The target is the Stage 0 sporulation protein A homolog from Anaerostipes.

Target sequence: MVQRIVICDDNKKELEDAARLIREFFDEIKKDIEITQYRSGQSLVEDCQNGKIYPDILFIDIEMNGLTGIETVKYINQSIPQCSVVYMTNYLEYATEVYTTDHIYYVMKYELKQRLPEIYQKWLHLNQEYNEKVQIPIKNSGFEIVRLKDILYAERKNRITYIFTEKKVIQTKMKIVELEEILDESKIVRCHASFMVGMCHIIRFQREEILVKDGTKIPVSRRYQKEVREKYLQWFESHLF

Starting minibinder sequence: NFFERQLTSLSNFGDFLRQVIAIGDAADGDDEDAAADRALARRARRILRRVRRIRRRLRRQYRRYLRQ

Backbone model:
């Protein structure tokens, strides 16, 4: 599948230099990509609004005249949430406003070449997590397709397993142990005989209890405490940036 | 706001890391379980140092943001 890379920088020379470095990197790893260059955030936003472009990865300068990099990324975060953002800058200090946006990397322009392998690996990891899906059997021989990242937790109660997701609650006859067989254990872990939890949705992890981002408190039984602790530490370390 | 959410998240994870460390420090056997607990504690200590650096940077950035 061809990936759409967008580079946005109002400085023509720096824009062309970034495009060249990015092209060289993807050529070296033998990946087909399409690079589209923009010299303003406004023109990028307009093309996104008109359906002319749908970026997979956006490399964007923070300091641009007119619509700023931060303002542009706020639009992208809202309208194209799958798009991964890499900020580029010439300055050593971080602009505090970058923390008001979702982005996967912040790089000095002079370090772009050296950091591209690391940026690409981060993007691969996050893209796989964002799109990974599972089929959950439901009543009447049907299936629900659910993204793994959308699963907050699952609870087995009275022969029915309730899977609480970002959007809805799914009911399945699958037992928790059967769910363990089809769900990626590095992302969703069993914490109790009757419960599983999505690690990216944990707000607070305590010895006997997990607080999920929707306010739900999930028990952690003694039998599972060691395994859950180990898996959560591994998960958090791989996502700590 | 964003800064408060991030600082709270890092504080909560810090508490989890300290829990892992305390369990490993209390492990005094030479069996497989005790060795695993101590290894996880060592890893948690490295991560905790990194978390503390990130928190300090975010607090400085938050103070700067509040003065704007």
């Amino acid at each position: 599948m061809v990936q759409r890379i967008v580079i946005c920088d109002d400085n023509k020379k720096e824009l062309e230099d970034a495009a060249r470095l990015i092209r060289e990197f993807f050529d070296e790893i033998k990946k087909d990509i399409e690079i589209t260059q923009y010299r303003s955030g406004q023109s990028l936003v307009e093309d996104c609004q008109n359906g002319k472009i749908y970026p997979d990865i956006l490399f964007i300068d923070i300091e641009m005249n007119g619509l700023t990099g931060i303002e542009t990324v706020k639009y992208i975060n809202q309208s194209i949430p799958q798009c991964s953002v890499v900020y580029m800058t010439n300055y050593l200090e971080y602009a505090t406003e970058v923390y008001t946006t979702d982005h996967i990397y912040y790089v000095m322009k002079y370090e772009l070449k050296q950091r591209l392998p690391e940026i690409y690996q981060k993007w691969l990891h996050l893209n796989q997590e964002y799109n990974e899906k599972v089929q959950i059997p439901i009543k009447n021989s049907g299936f629900e397709i659910v993204r793994l990242k959308d699963i907050l937790y699952a609870e087995r109660k009275n022969r029915i397993t309730y899977i609480f997701t970002e959007k809805k609650v799914i009911q399945t006859k699958m037992k928790i142990v059967e769910l363990e067989e089809i769900l990626d254990e590095s992302k969703i872990v069993r914490c109790h005989a009757s419960f599983m939890v999505g690690m990216c949705h944990i707000i607070r992890f305590q010895r006997e209890e997990i607080l999920v981002k929707d306010g739900t408190k999930i028990p952690v039984s003694r039998r599972y405490q060691k395994e859950v602790r180990e898996k959560y530490l591994q998960w958090f370390e791989s996502h700590l940036f | 706001n964003f800064f408060e959410r991030q600082l709270t998240s890092l504080s909560n994870f810090g508490d989890f890391l300290r829990q892992v460390i305390a369990i490993g420090d209390a492990a005094d056997g030479d069996d497989e379980d005790a060795a695993a607990d101590r290894a996880l504690a060592r890893r948690a200590r490295r991560i905790l140092r990194r978390v503390r650096r990130i928190r300090r940077r975010l607090r400085r950035q938050y103070r700067r943001y509040l003065r704007q």

Every structure and binding effect described here is a computed prediction, and none has been measured.

## Round 1: Position 61

What happens with leucine in place of Gln61, in the binder's second helix? Predicted affinity decreases relative to the starting design, which remains the current lead. Both side chains rest against the target's Thr96 and Tyr99, so the contacts leave the loss unexplained. These partners carry hydroxyl groups and may prefer a polar neighbor.

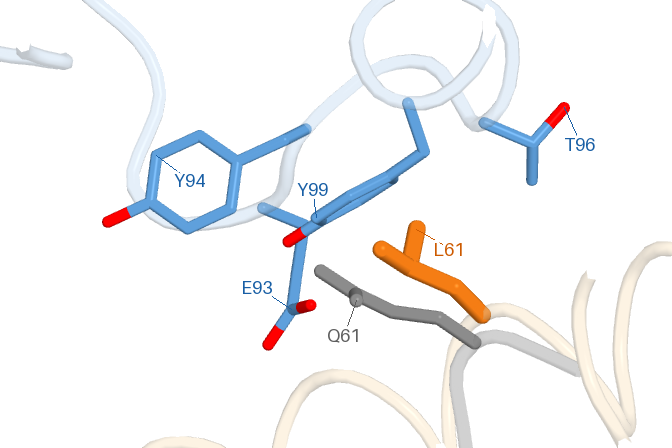
Leucine in place of Gln61 near the target's Thr96 and Tyr99, with the old side chain gray, the new one orange and target residues blue. Dashes in these pictures mark polar contacts in a single prediction; the text follows the consensus of the predictions, so the two can differ.

## Round 2: Positions 3 and 44

Can the binder take tryptophan in place of Phe3 in its first helix, together with leucine in place of Ala44 in its second? Predicted affinity decreases sharply. Phe3 lies against the target's Thr96 and Tyr99, and Ala44 grazes Leu233, but the mutant cannot be placed reliably. Both replacements add bulk, so either might crowd its surroundings.

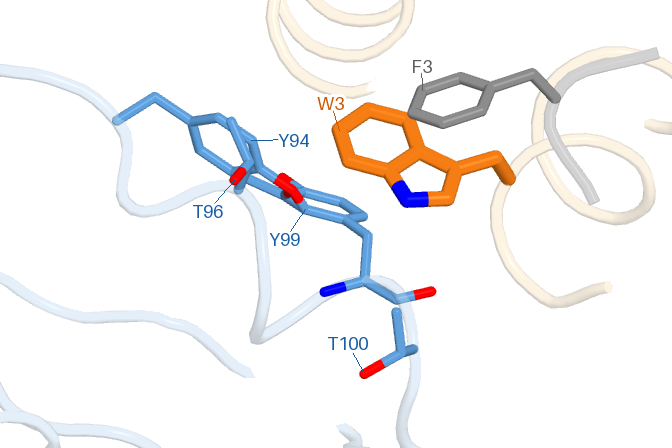
Tryptophan in place of Phe3, near the target's Thr96 and Tyr99.

## Round 3: Positions 12 and 19

How about tryptophan in place of Asn12 and glutamate in place of Gln19, both in the first helix? Predicted affinity is about unchanged, and the current lead stays. Tryptophan gives up Asn12's hydrogen bond to the backbone of the target's Ile203 and leans on Ile203 and Arg204. Glutamate adds a salt bridge to the target's Arg207, while the binder's Val20 loses touch with Leu233. Gains and losses may cancel.

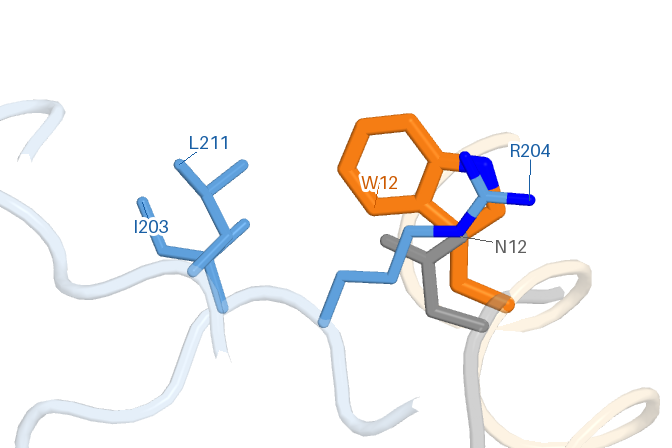
Tryptophan in place of Asn12, beside the target's Ile203 and Arg204.

## Round 4: Positions 20, 37 and 54

What follows from tyrosine in place of Val20, tyrosine in place of Asp37 and phenylalanine in place of Ile54? There is a large decrease in predicted affinity. In the current lead, Val20 on the first helix meets the target's Arg229 and Leu233; on the second, Asp37 forms a salt bridge with Lys226 and Ile54 covers Leu240. The mutant yields no dependable structure. Bulky rings or the missing charge could be responsible.

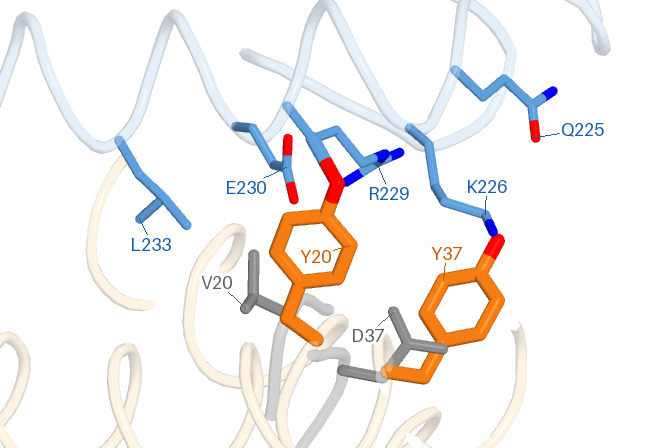
Tyrosines in place of Val20 and Asp37, near the target's Lys226, Arg229 and Leu233.

## Round 5: Positions 2 and 17

What does the first helix make of tryptophan in place of Phe2 and valine in place of Leu17? Predicted affinity increases, and this design becomes the current lead. Trp2 keeps the contact with the target's Tyr99, offering a broader ring, and Val17 skims Leu233 as leucine did. The binder's Phe13 now reaches Leu233, while Val20 loses both that residue and Arg229. Better aromatic packing is plausible, though neither mutation can claim the gain alone.

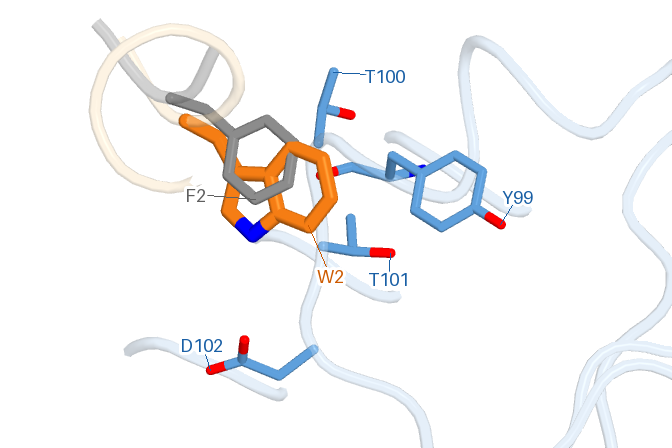
Tryptophan in place of Phe2, beside the target's Tyr99.

## Round 6: Position 65

Does lysine in place of Tyr65, near the end of the second helix, make a difference? It does: predicted affinity decreases. Tyrosine only brushes the target's Thr96, and lysine finds no lasting partner. The binder also settles differently, separating its Ile54 from the target's Phe241. A residue at the edge may therefore help position the rest.

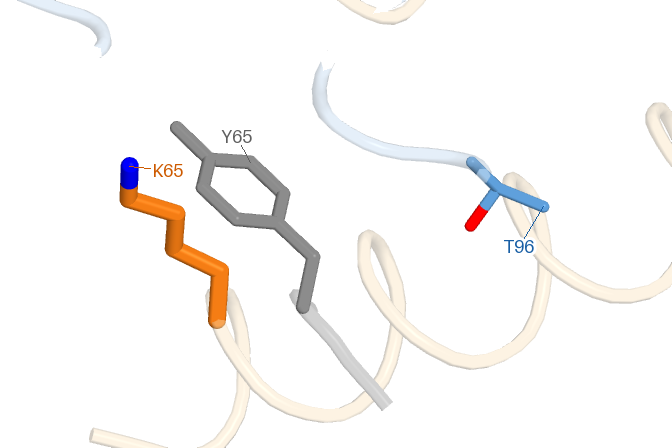
Lysine in place of Tyr65, near the target's Thr96.

## Round 7: Position 43

What comes of histidine in place of Arg43, midway along the second helix? Predicted affinity holds roughly steady, so the mutation is not kept. A hydrogen bond replaces the salt bridge to the target's Glu237, and the binder's Arg64 gains a salt bridge to Glu93 and contact with Thr96. Glu237 seems not to require arginine as its partner.

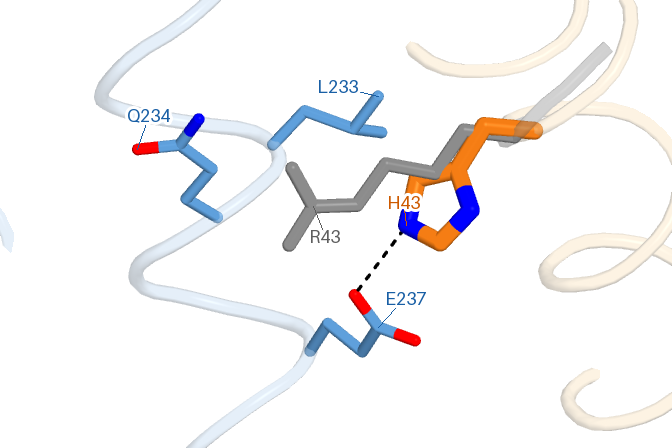
Histidine in place of Arg43, beside the target's Glu237.

## Round 8: Positions 16, 40 and 61

Where do we land with tyrosine in place of Phe16, asparagine in place of Leu40 and threonine in place of Gln61? Predicted affinity decreases steeply. In the current lead, Phe16 on the first helix nestles among the target's Phe205, Arg229, Tyr232 and Leu233. On the second, Leu40 meets Glu230 and Leu233, and Gln61 just reaches Ala95. The mutant's placement is uncertain, but burying polar groups in a greasy patch is a likely cost.

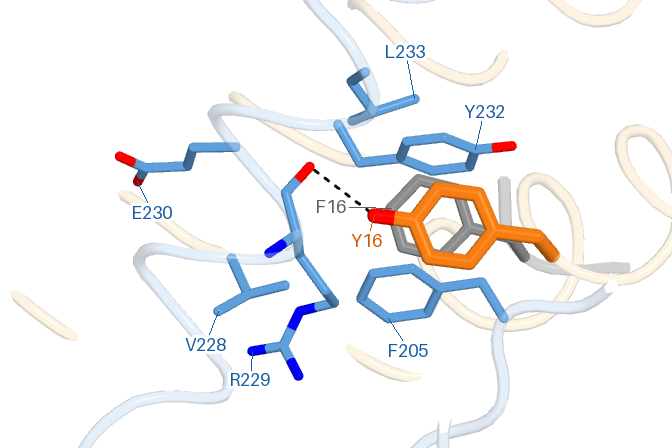
Tyrosine in place of Phe16, among the target's Phe205, Arg229, Tyr232 and Leu233.

## Round 9: Positions 12 and 64

And serine in place of Asn12, with leucine in place of Arg64 late in the second helix? The pair decreases predicted affinity. The shorter serine loses the hydrogen bond to the target's Ile203 backbone and the contact with Arg204. Leu64 manages only a glancing touch on the target's Thr96, where arginine had no stable partner, so little seems to offset the loss.

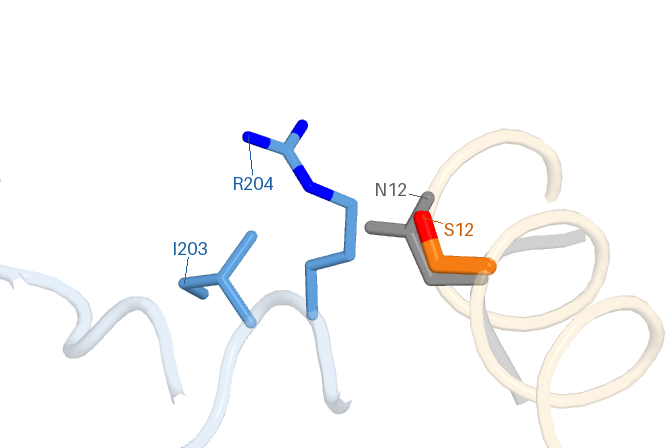
Serine in place of Asn12, near the target's Ile203 and Arg204.

## Round 10: Position 10

How much changes with valine in place of Leu10, in the first helix? Predicted affinity decreases greatly. Leucine's faint contact with the target's Leu240 disappears and the binder repositions, pulling its Phe13 from Leu233 and its Ile54 from Phe241. Valine is shorter and less suited to helices, so it may disturb the shape that presents those residues.

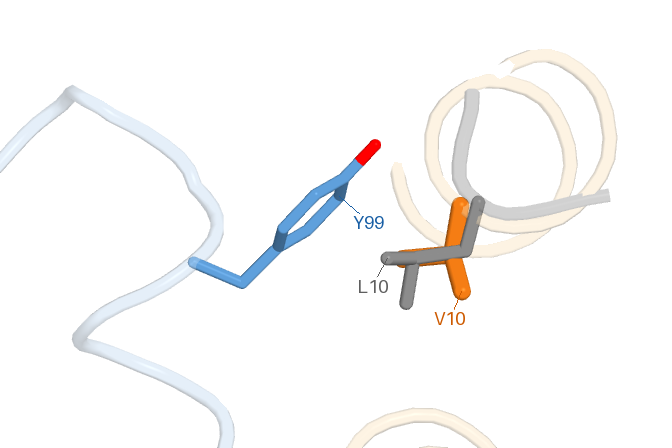
Valine in place of Leu10, with the old binder laid onto the new pose and the target's Tyr99 drawn.

## Round 11: Positions 19, 50 and 64

What about phenylalanine in place of Gln19, along with tryptophan in place of Arg50 and valine in place of Arg64 on the second helix? The decrease in predicted affinity is large. Phe19 adds the target's Arg229 to its Arg207 contact, Trp50 adds Phe241 to Leu240, and position 64 stays unengaged. Elsewhere, the binder's gains include a salt bridge from Asp37 to Arg229, but Phe13 leaves Leu233 and Ile54 leaves Phe241. The new contacts may come at the expense of more valuable ones.

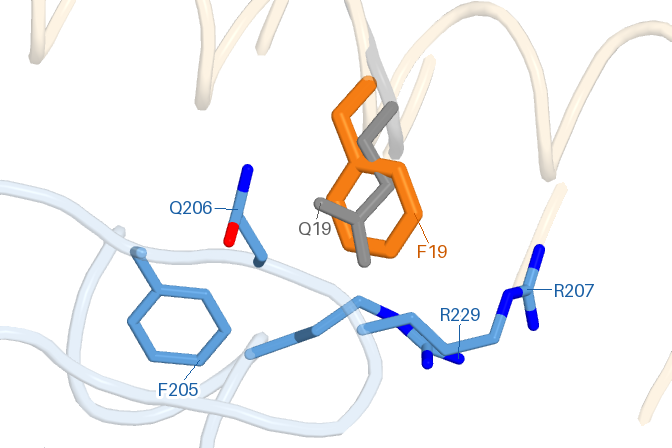
Phenylalanine in place of Gln19, near the target's Arg207 and Arg229.

## Round 12: Position 40

Is there room for phenylalanine in place of Leu40? Predicted affinity decreases by a wide margin. The ring touches the same target residues as leucine, Glu230 and Leu233, so the contacts offer no explanation. Perhaps a flat, rigid side chain fits this stretch of target helix poorly.

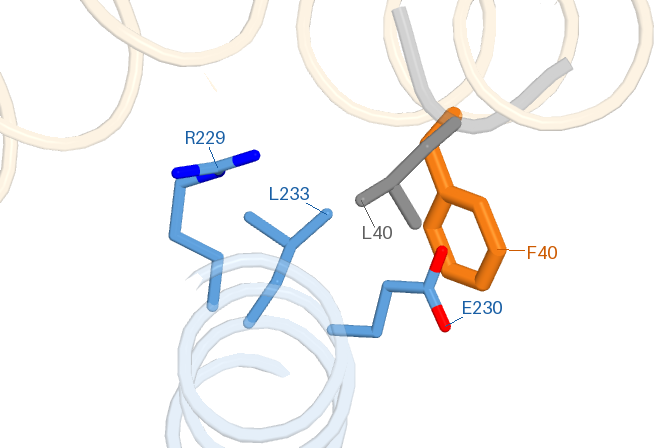
Phenylalanine in place of Leu40, against the target's Glu230 and Leu233.

## Round 13: Positions 2 and 50

How does the binder fare with leucine in place of Trp2 and isoleucine in place of Arg50? Again predicted affinity decreases sharply. Position 2 still meets the target's Tyr99 and position 50 still meets Leu240, so no lost partner accounts for it. Giving up an aromatic face or a long, charged side chain could each matter.

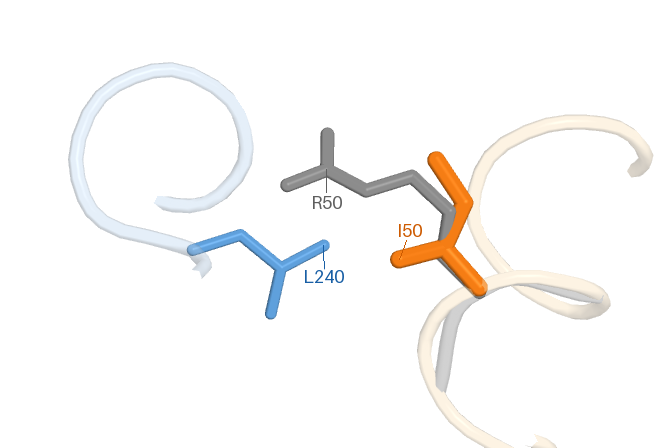
Isoleucine in place of Arg50 near the target's Leu240, with the old binder laid onto the new pose.

## Round 14: Position 13

What is the effect of alanine in place of Phe13, in the first helix? Predicted affinity decreases. The ring spans the target's Tyr232, Leu233 and Phe236, whereas alanine reaches only Phe236. The binder's Arg64 picks up Thr96, but that apparently cannot repay leaving a hydrophobic surface uncovered.

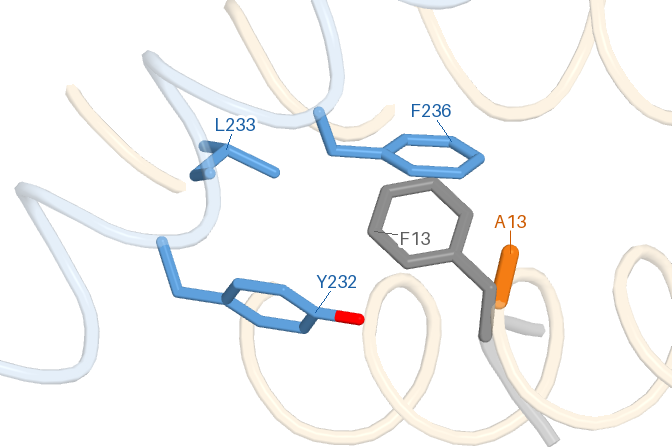
Alanine in place of Phe13, facing the target's Tyr232, Leu233 and Phe236.

## Round 15: Positions 10, 17 and 50

What if we put lysine in place of Leu10, glutamine in place of Val17 and glutamine in place of Arg50? A steep decrease in predicted affinity follows. In the current lead, Leu10 and Val17 lightly touch the target's Leu240 and Leu233, respectively, and Arg50 lies along Leu240. No trustworthy arrangement emerges for the mutant. Polar side chains at 10 and 17 may weaken the binder's own core, though the individual effects are unknown.

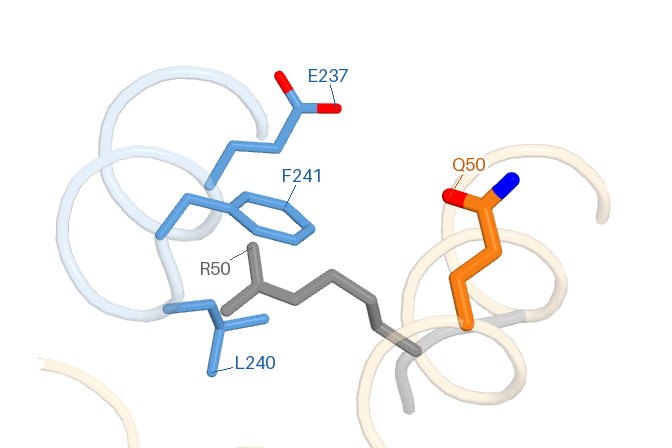
Glutamine in place of Arg50, near the target's Glu237, Leu240 and Phe241.

## Round 16: Positions 43, 47 and 55

What does the second helix do with histidine in place of Arg43, valine in place of Ile47 and methionine in place of Arg55? Predicted affinity increases, and all three pass into the current lead. His43 trades the salt bridge with the target's Glu237 for a hydrogen bond and rests on Leu233. Val47 keeps isoleucine's partners, Leu233 and Glu237, while position 55 still has none.

Elsewhere on the binder, Arg50 gains a hydrogen bond to the target's Phe241 backbone, Leu58 reaches Phe241, and Gln61 hydrogen-bonds to Tyr99. Smaller side chains may let the helix seat better. Since histidine alone changed little, the gain probably needs at least one of the other mutations.

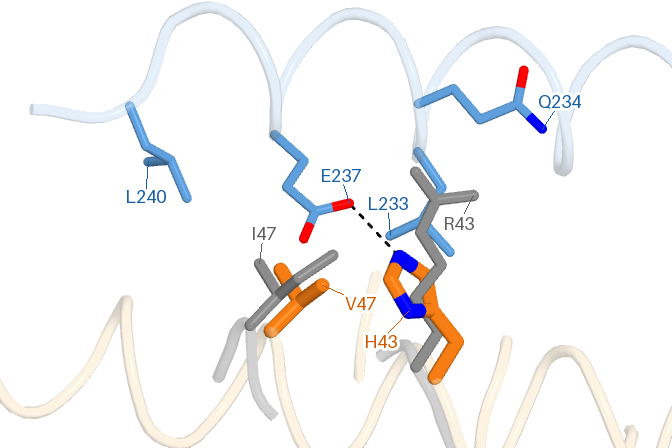
Valine in place of Ile47 and histidine in place of Arg43, by the target's Leu233 and Glu237.

## Round 17: Position 19

How does methionine in place of Gln19 compare? It increases predicted affinity and is carried forward. In the current lead, glutamine touches the target's Arg207 and hydrogen-bonds to its backbone. Methionine gives up that bond but lies across both Gln206 and Arg207, while the binder's Gln61 loses its bond to Tyr99. A flexible, nonpolar chain may suit the carbon-rich stems of these polar loop residues.

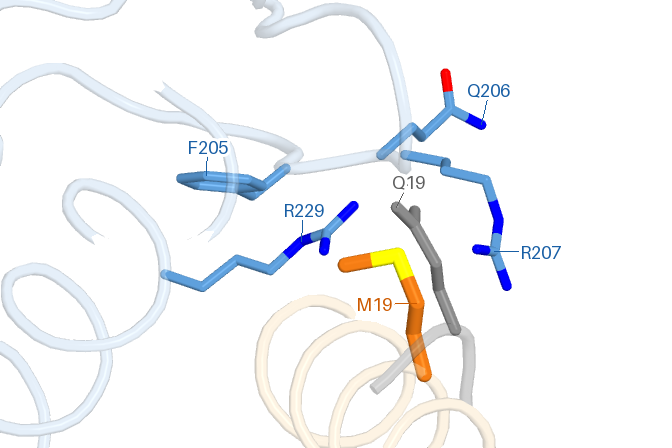
Methionine in place of Gln19, against the target's Gln206 and Arg207.

## Round 18: Positions 16 and 33

What results from valine in place of Phe16, with threonine in place of Asp33 early in the second helix? Predicted affinity decreases heavily, and the current lead stands. Phe16 fills the space among the target's Phe205, Arg229, Tyr232 and Leu233, while Asp33 only grazes Lys226. The mutant cannot be modelled with confidence. Losing the ring is the likelier cause, although neither mutation is tested alone.

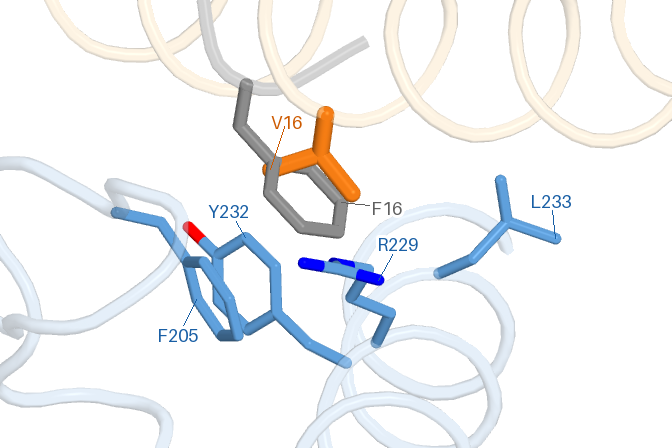
Valine in place of Phe16, among the target's Phe205, Arg229, Tyr232 and Leu233.

## What the predictions favor

The best design comes from round 17 and carries Trp2, Val17, Met19, His43, Val47 and Met55. Its interface is modelled with confidence, and its predicted affinity is far above that of the starting design.

Final sequence: NWFERQLTSLSNFGDFVRMVIAIGDAADGDDEDAAADRALARHARRVLRRVRRIMRRLRRQYRRYLRQ

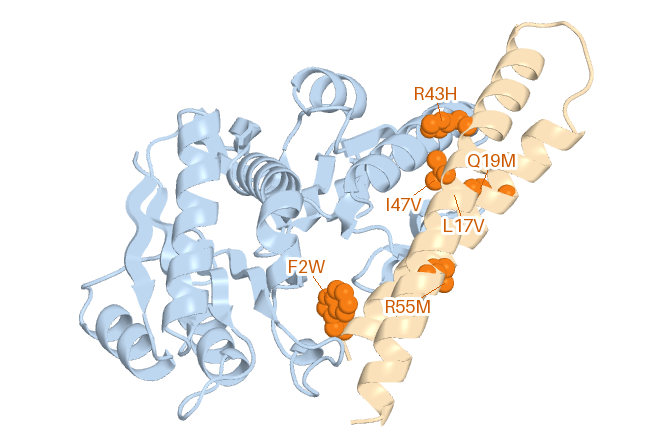
The final complex, with the target pale blue, the binder pale orange and the side chains that differ from the start as orange spheres.

The predictions favor a fitted hydrophobic cover over the target's Phe205, Tyr232, Leu233 and Phe236, supplied by the binder's Phe13 and Phe16. Leucine at binder position 40 and valine at 47 flank Leu233, while Val51 and Ile54 cover the target's Leu240. Toward the edges, the best design sets a broad aromatic ring, Trp2, against the target's Tyr99 and Phe241, and a flexible Met19 against Gln206 and Arg207.

Polar binder residues complete the modelled interface. Asn12 bonds to the target's Ile203 backbone, Asp37 pairs with Lys226, His43 bonds to Glu237, and Arg50 reaches the backbone of Leu240 and Phe241.

Taken singly, the mutations to avoid are alanine at 13, phenylalanine at 40, leucine at 61, valine at 10 and lysine at 65, the last two despite their slight contact with the target. Replacing Phe16 or Arg50 also goes with large predicted losses, though always alongside other mutations. Overall, the predictions favor side chains that fit the space and keep both helices seated, and extra bulk or extra contacts alone promise little.